Designing a minibinder for an AAA-type ATPase core domain

The target, an ATPase AAA-type core domain-containing protein (possibly one domain of it): MTQLVTAAFEEAFNQASKFKSASGPARGGVILLVDEADALAQSRESDQMHHEDRAGVNAFIRGIDRLANARLPITVIMCTNRLNALDPAVRRRAADILEFQRPDDNQRSHILTQSFSEIGFRSSDLQELVLATGKSAKGYGFTYSDITQRLIPTIILDAYPNKSIEASRAIQIAKAMSATPPFNDK

The starting minibinder, 68 residues long: MRIIEFPADPEKAIAAALREALEKGEDEVLRSHSDLAGISSIGPSDDPDDPNAVVVRFTDGSEVRVRR

Predicted complex (target, then binder):
């Protein structure tokens, strides 16, 4: 882990040197993207962490600090679904923390219209789907993934192969489907 | 860990990263301190006419809006 982290930071620094002398409105650089950042940079206080894992978190923190001192155009973007599991020192080095919210009515309307307007769903049908997937019907509204990965495929597969996709049936399916509950982080 | 270069269009690179995180169900995104990449902040829109946007602010004072 430590070697991989160090190598990734070294490669990112080397790539960023291409953009070191940017002038005018030119905006170039390197993003070091860390998926599942809580798996890489778990809190060092939490339990019986192996010393290789602690060294990996320490190497990550040193890489971020080196970035801050290097005067190179590098940004680290970390993605997680367990923000509170991240090592506190890693979190303190974040300049921005963006939490995605569940889609609101307008956002769900956009997704559902993209999927079903060509099939001939009426505006009233689409509005019923928006309401059926929203906070007032479910306690928590559907996530983007609830709509794109569960609801829409279920509606399509319910009709496949022998039936047309019908709005009344799609609305029934949406009303019966549960939204994914929020993660319970301590 | 992945390395993403964004030559002169940081909006597209950041939008791709945010979309990928959303599709994976990763609901929190953190950016390290680095103003030399030209990005000073990433945050939600406070514009009531465009509430669904994420605002990327640059160190020269300009900003762009990235829809999710």

The target site includes hydrophobic strand residues (I31, L33, I77, M78, L98), nearby loop residue F100, and polar helix residues such as Q107, H110 and Q114. All structures and binding changes described here are computational predictions, not observations. Each candidate is made from the best design so far, called the template, and compared with it. The first template is the starting design, which has no reliable placement on the target. Mutations always refer to the binder.

1. Are I3H and V29Y predicted to make this a weaker binder? Result: Yes, weaker, so the starting design remains the template. Both mutations replace branched hydrophobic strand residues with more polar rings. Neither design can be placed reliably, so contacts cannot explain the difference.

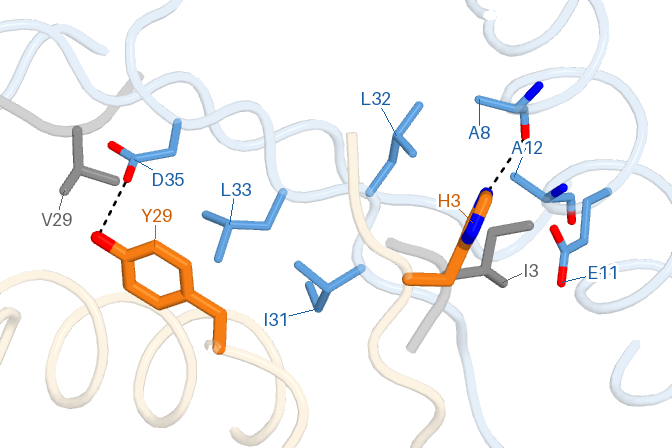
I3H and V29Y appear near target A8, E11, A12 and I31 to L33, with old side chains gray, new ones orange and target residues blue. Here and below, any dashes link polar atoms that lie close in one sampled model; the text goes by what most predictions agree on, which may be fewer bonds.

2. If E20W, K24R, E26A and V29Y go into the binder, is the modelled complex more or less stable? Result: Less stable, and the template stays. The mutations add aromatic bulk to the helix and second strand and remove acidic side chains. The binding geometry is still uncertain, leaving the cause unknown.

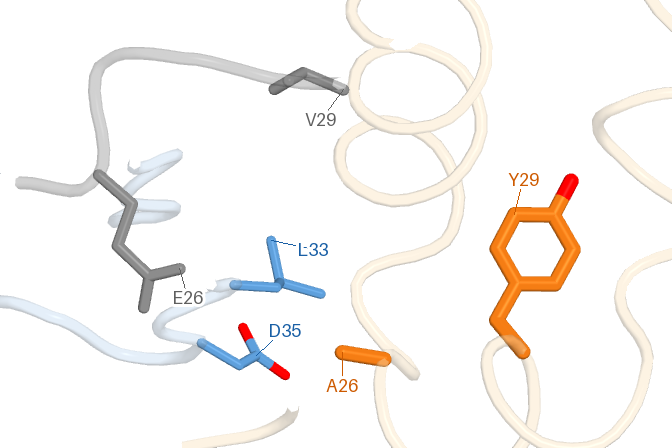
E26A and V29Y are shown near target L33 and D35, with the old binder laid onto the new pose.

3. Do E26Y and V54I tend to improve or spoil predicted binding? Result: They improve it greatly, and both are carried forward. The binder now has a defined position. Its loop residue Y26 lies against target D35, E36, C79 and T80 and hydrogen-bonds to the E36 backbone, while I54, in its fourth strand, meets target L98 and F100. Tyrosine offers both a broad ring and a hydrogen-bond donor, and isoleucine extends the hydrophobic surface. Either or both could account for the gain.

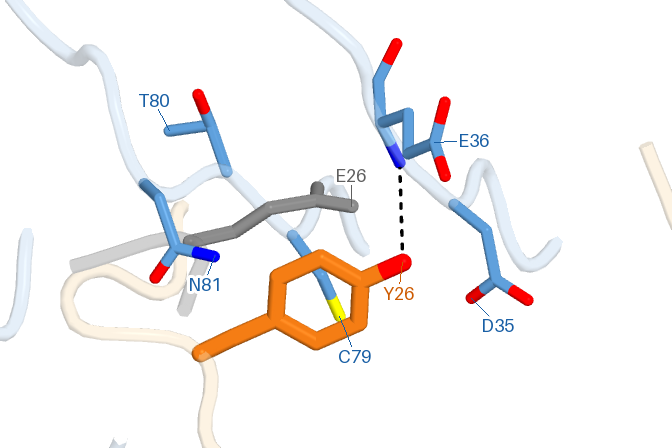
E26Y is shown with target D35, E36, C79, T80 and N81.

4. Is the E5R, I14Y, D27N, L30F candidate expected to bind less well than the template? Result: Yes, far less well, and it is dropped. Binder R5 still touches target Q15, but helix residue Y14 loses target I31, and loop residue N27 gives up a backbone bond with target T80 while gaining side-chain hydrogen bonds. Binder F30 keeps leucine's hydrophobic neighbours and adds target V90. The larger rings may fit awkwardly, though no mutation is tested alone.

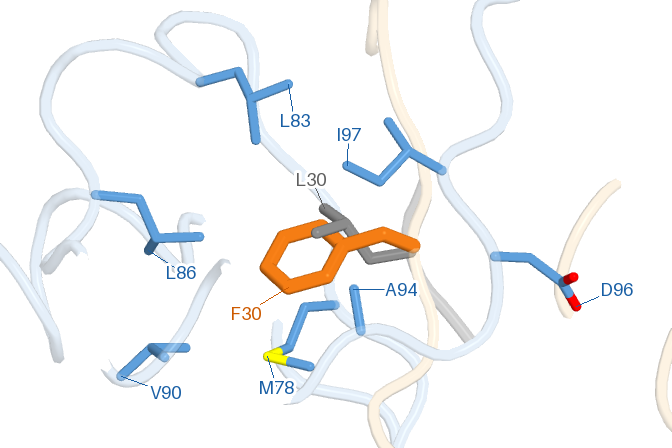
L30F is shown among target M78, L83, L86, V90, A94 and I97.

5. How does the L22F, L30I candidate fare against the template? Result: It is predicted to fare worse, and neither mutation is kept. Binder helix position 22 touches target F100 either way. In the binder's second strand, I30 retains the backbone bond with target M78 but loses target L86. Leucine branches farther from the backbone than isoleucine, which may suit this hydrophobic patch better.

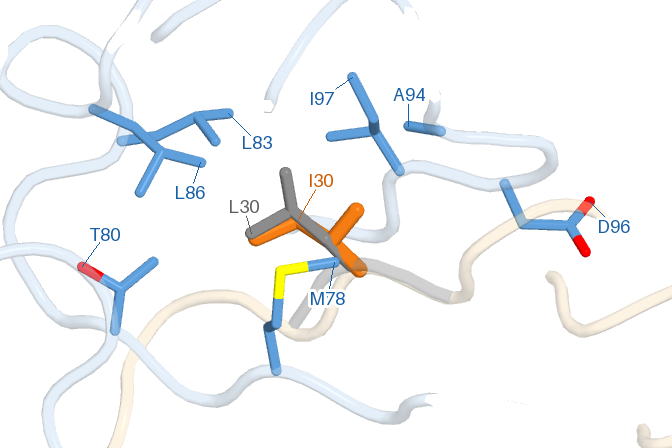
L30I is shown among target M78, L83, L86, A94 and I97.

6. Is the E23D, I42A candidate better, worse or the same for predicted binding? Result: Better, and it becomes the template. In the binder's third strand, I42 makes a backbone hydrogen bond to target D96, whereas A42 rests against target L98 and F100 and pairs with the Q101 backbone. The smaller side chain plausibly lets the strand settle differently. Binder D23 only grazes target Q149, while neighbouring binder L22 gains target Y144.

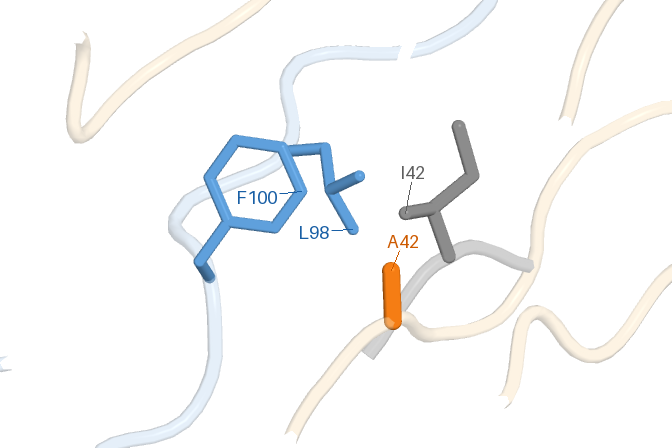
I42A is shown beside target L98 and F100, with the old binder laid onto the new pose.

7. Do P7K and L22F weaken the computed binding? Result: No, it is about unchanged, and the template stays. Binder loop residue K7 makes a backbone bond with target G28, which proline only brushes. Binder F22 keeps target F100 and Y144 but loses a backbone hydrogen bond to S145. These gains and losses, with others elsewhere, may cancel.

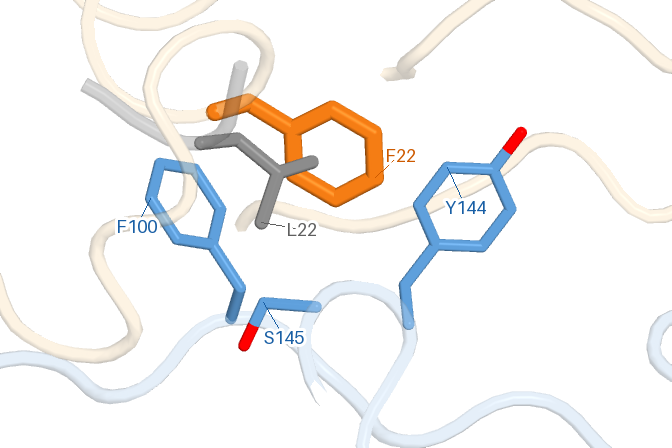
L22F is shown with target F100, Y144 and S145.

8. With A8G, A17V, D35E and N52D, is the predicted complex more or less stable? Result: More stable, and all four enter the template. Binder helix residue V17 sits against target I31, L33 and I77, a surface that alanine hardly reaches. Binder E35 shifts its salt bridge from target R71 to R27 while still touching R71. Binder D52 keeps a hydrogen bond to target Q114, adds H110 and loses Y144; binder G8 remains marginal. Fuller hydrophobic packing and new polar partners may both contribute.

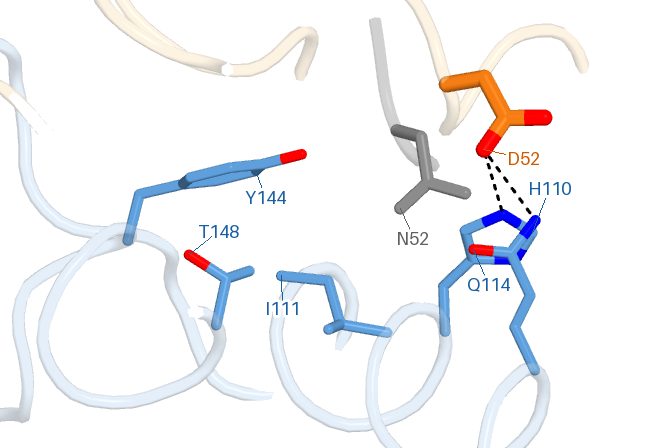
N52D is shown with target H110, I111, Q114, Y144 and T148.

9. Do I14W and A42I tend to improve or spoil modelled binding? Result: They spoil it badly and are discarded. In the template, binder I14 touches target I77, and binder A42 touches target L98 and F100. With both enlarged, the binder has no dependable placement. Crowding is plausible, but there are no reliable new contacts to confirm it.

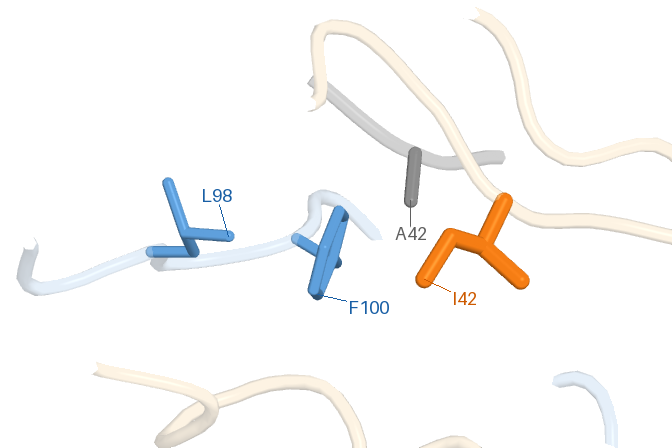
A42I is shown beside target L98 and F100.

10. Is the M1L, D27L, V29Y, R31S candidate predicted to bind less well than the template? Result: Yes, less well, so it is set aside. Binder L1 loses methionine's contacts with target F9 and F60. Binder L27 cannot make aspartate's hydrogen bonds to target T143 and S145, and binder S31 replaces a salt bridge to target D96 with a hydrogen bond. Binder Y29 trades target F100 for C79. The backbone bonds at these positions survive, suggesting that the side chains matter too.

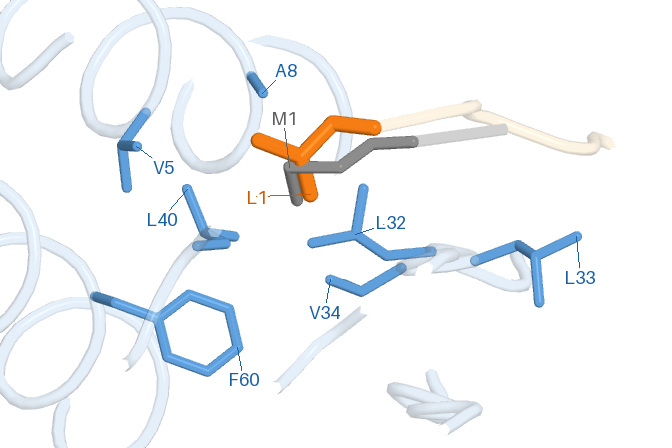
M1L is shown among target V5, A8, L32, V34, L40 and F60.

11. How does the Y26A, L30I, R31V, G38D candidate fare? Result: It fares worse in the prediction, and the template stands. Binder A26 loses tyrosine's packing and its hydrogen bond to the target E36 backbone. Binder I30 again misses target L86, and now R91 and I97 too, while binder V31 cannot form the salt bridge to target D96. Binder D38 finds no lasting partner. Any of these changes may contribute.

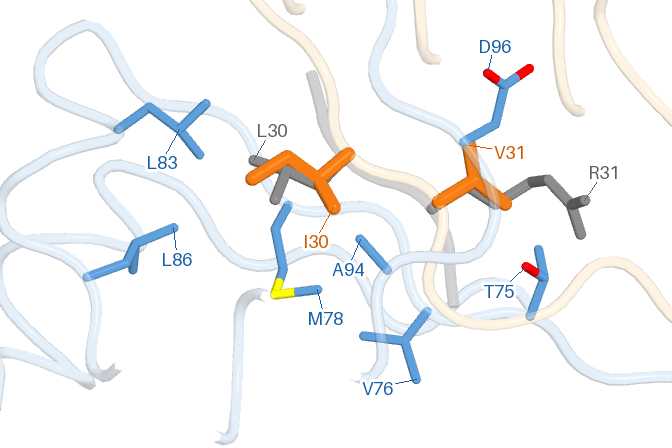
L30I and R31V are shown with target T75, M78, L83, L86, A94 and D96.

12. Is the I4A, D23E, R31P, G43P candidate better, worse or the same for expected binding? Result: Far worse, and nothing is kept. Binder A4 no longer reaches target L33. Binder P31 loses both the salt bridge and the backbone bond with target D96, consistent with proline lacking a charge and an amide hydrogen. Binder P43 loses glycine's faint contact with target Q101, and binder E23 stays peripheral. Prolines may also distort the binder's strands.

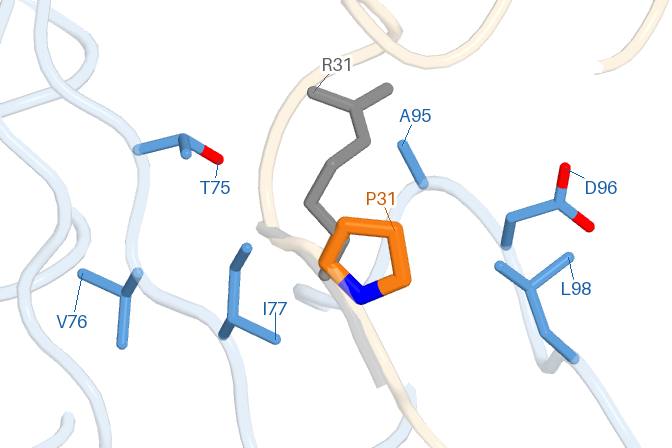
R31P is shown with target T75, V76, I77, A95, D96 and L98.

13. Are I4F, F6S, P10E and D46N expected to make this a weaker binder? Result: Yes, much weaker, and the template stays. The template's first strand pairs with target G29 and I31, laying binder I4 against target L33 and binder F6 across target G28 to I31. Binder P10 and D46 make only glancing contact. The candidate cannot be positioned reliably, so disruption of that strand is only a possible explanation.

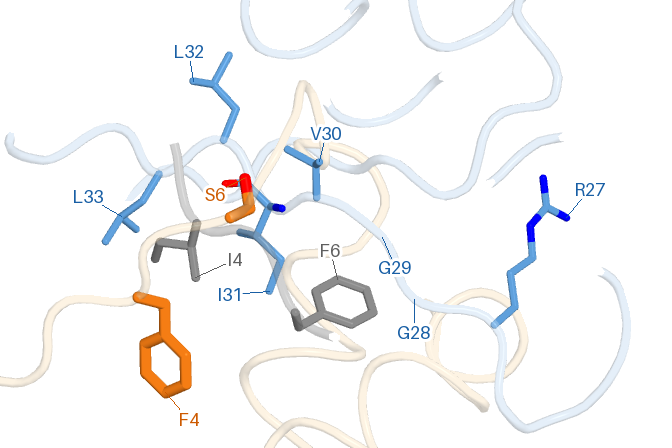
F6S and I4F are shown along target R27 to L33, with the candidate laid onto the earlier design's pose.

14. If G8A and A42I go in, is the computed complex more or less stable? Result: Much less stable, so neither return to the starting residue is kept. Binder position 8 stays marginal. Binder I42 retains target L98 but loses F100 and the backbone bond with Q101. Together with candidates 6 and 9, this suggests that alanine fits better here, although position 42 never changes alone.

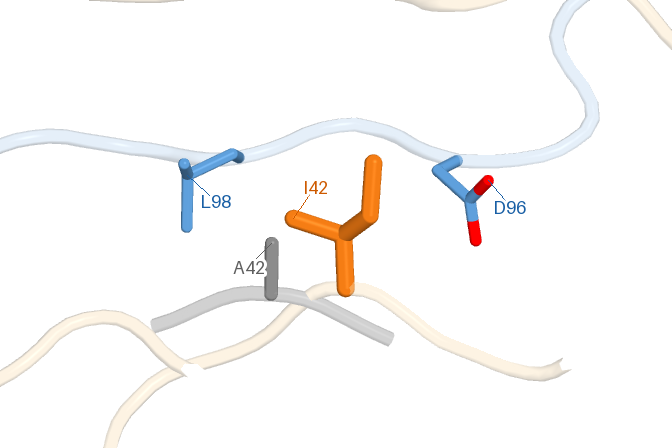
A42I is shown with target D96 and L98, with the old binder laid onto the new pose.

15. Do R2L, F6S, E20Y and P51N tend to improve or spoil predicted binding? Result: They spoil it severely and are dropped. Binder L2 and S6 keep their backbone bonds but lose their packing against target L33 and G28 to I31, respectively. Binder Y20 gains packing on target L33 and a hydrogen bond to target D35, and binder N51 adds target Q114. These additions apparently cannot offset the losses along the first strand and elsewhere.

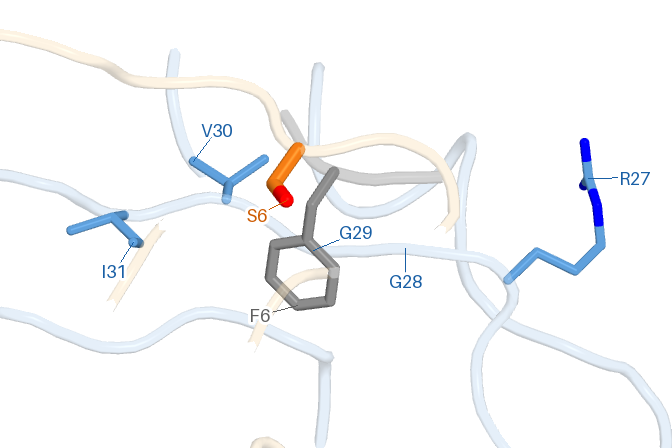
F6S is shown with target R27, G28, G29, V30 and I31.

16. Is the A42R, P44G candidate expected to bind less well than the template? Result: Yes, far less well, and the template is retained. Neither new residue holds a steady contact. Binder position 42 gives up target L98, F100 and Q101, and position 44 gives up target Q101, P103 and Q107. Long, charged arginine probably suits this hydrophobic surface poorly, while glycine removes proline's ring and may loosen the strand.

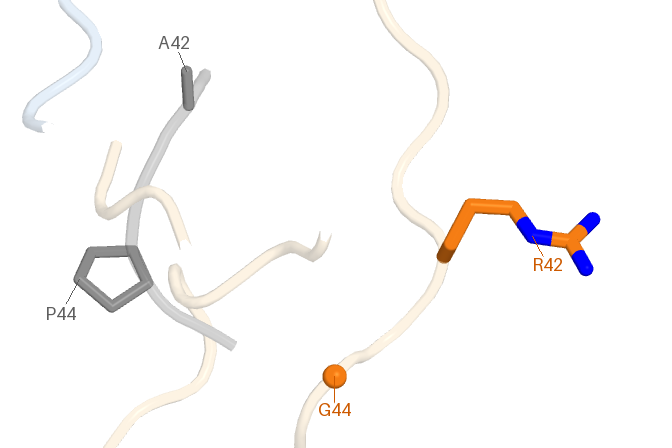
P44G and A42R are shown with the old binder laid onto the new pose and no target residue close enough to draw.

17. How does the F6V, S45H candidate compare with the template? Result: It is predicted to fare far worse and is not kept. Binder V6 still touches target G29 and I31 but misses G28 and V30. Binder loop residue H45 loses serine's backbone hydrogen bond to target Q107. As with the F6S candidates, a smaller side chain may cover this glycine-rich stretch less well than a flat ring.

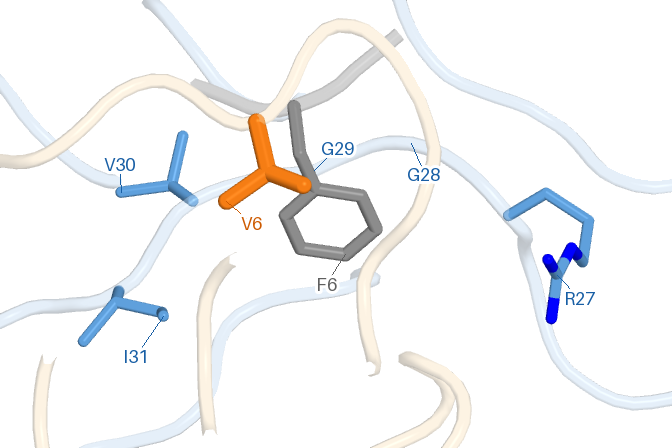
F6V is shown along target R27 to I31.

18. Is the I4M, E5K, E28Q, G43L candidate better, worse or the same for modelled binding? Result: Worse, and the template stays. Binder Q28 removes a like-charge pairing with target E99 and gains L83, while binder M4 and L43 add packing against target I31 and Q101, respectively. However, E5K reverses a charge and loses the salt bridge to target K18. That loss, with others elsewhere, may outweigh the gains.

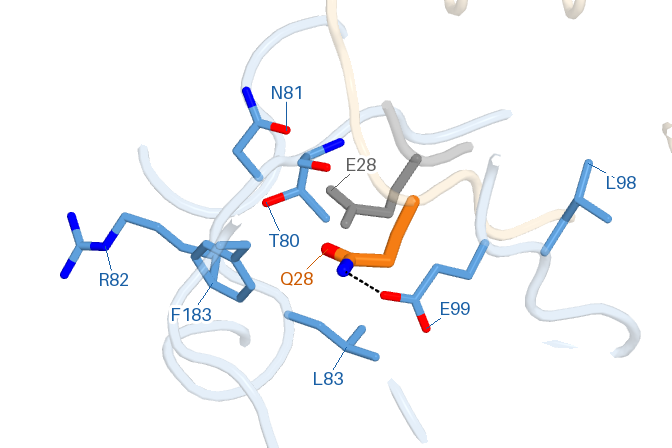
E28Q is shown with target T80, N81, L83, E99 and F183.

The best design overall is candidate 8, which carries A8G, A17V, E23D, E26Y, D35E, I42A, N52D and V54I. It has a confidently modelled interface and is predicted to bind far better than the start.

Its sequence: MRIIEFPGDPEKAIAAVLREALDKGYDEVLRSHSELAGISSAGPSDDPDDPDAIVVRFTDGSEVRVRR

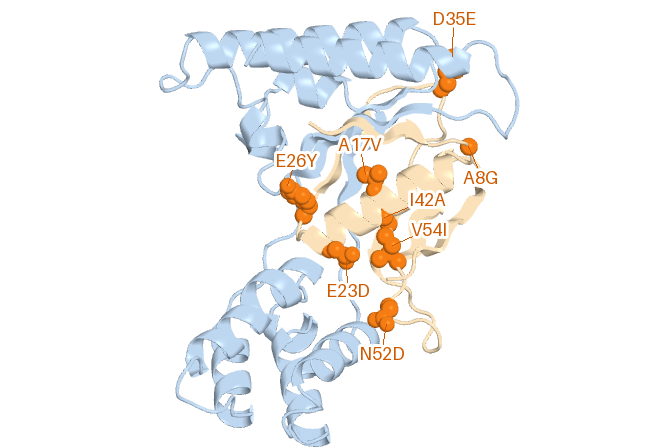
The whole final complex is shown with the target pale blue, the binder pale orange and side chains that differ from the start as orange spheres.

What does this target want from a binder? The predictions favor backbone pairing supported by closely fitting side chains, though each preference is inferred from grouped mutations. Along target G29 to L33, they favor a long, flexible methionine at binder position 1, an acid at 5 for target K18, and phenylalanine at 6. Around the binder's second strand, they favor tyrosine at 26, aspartate at 27 for target T143 and S145, leucine at 30 for the patch around target M78 and L86, and arginine at 31 for target D96. Elsewhere on the binder they favor valine at 17, a small alanine at 42, proline at 44, and acidic loop residues at 35 and 52.

The predictions disfavor shrinking binder F6, enlarging I14 or A42, reshaping L30, putting tyrosine at 29 or proline at 31, and giving up salt bridges for extra packing.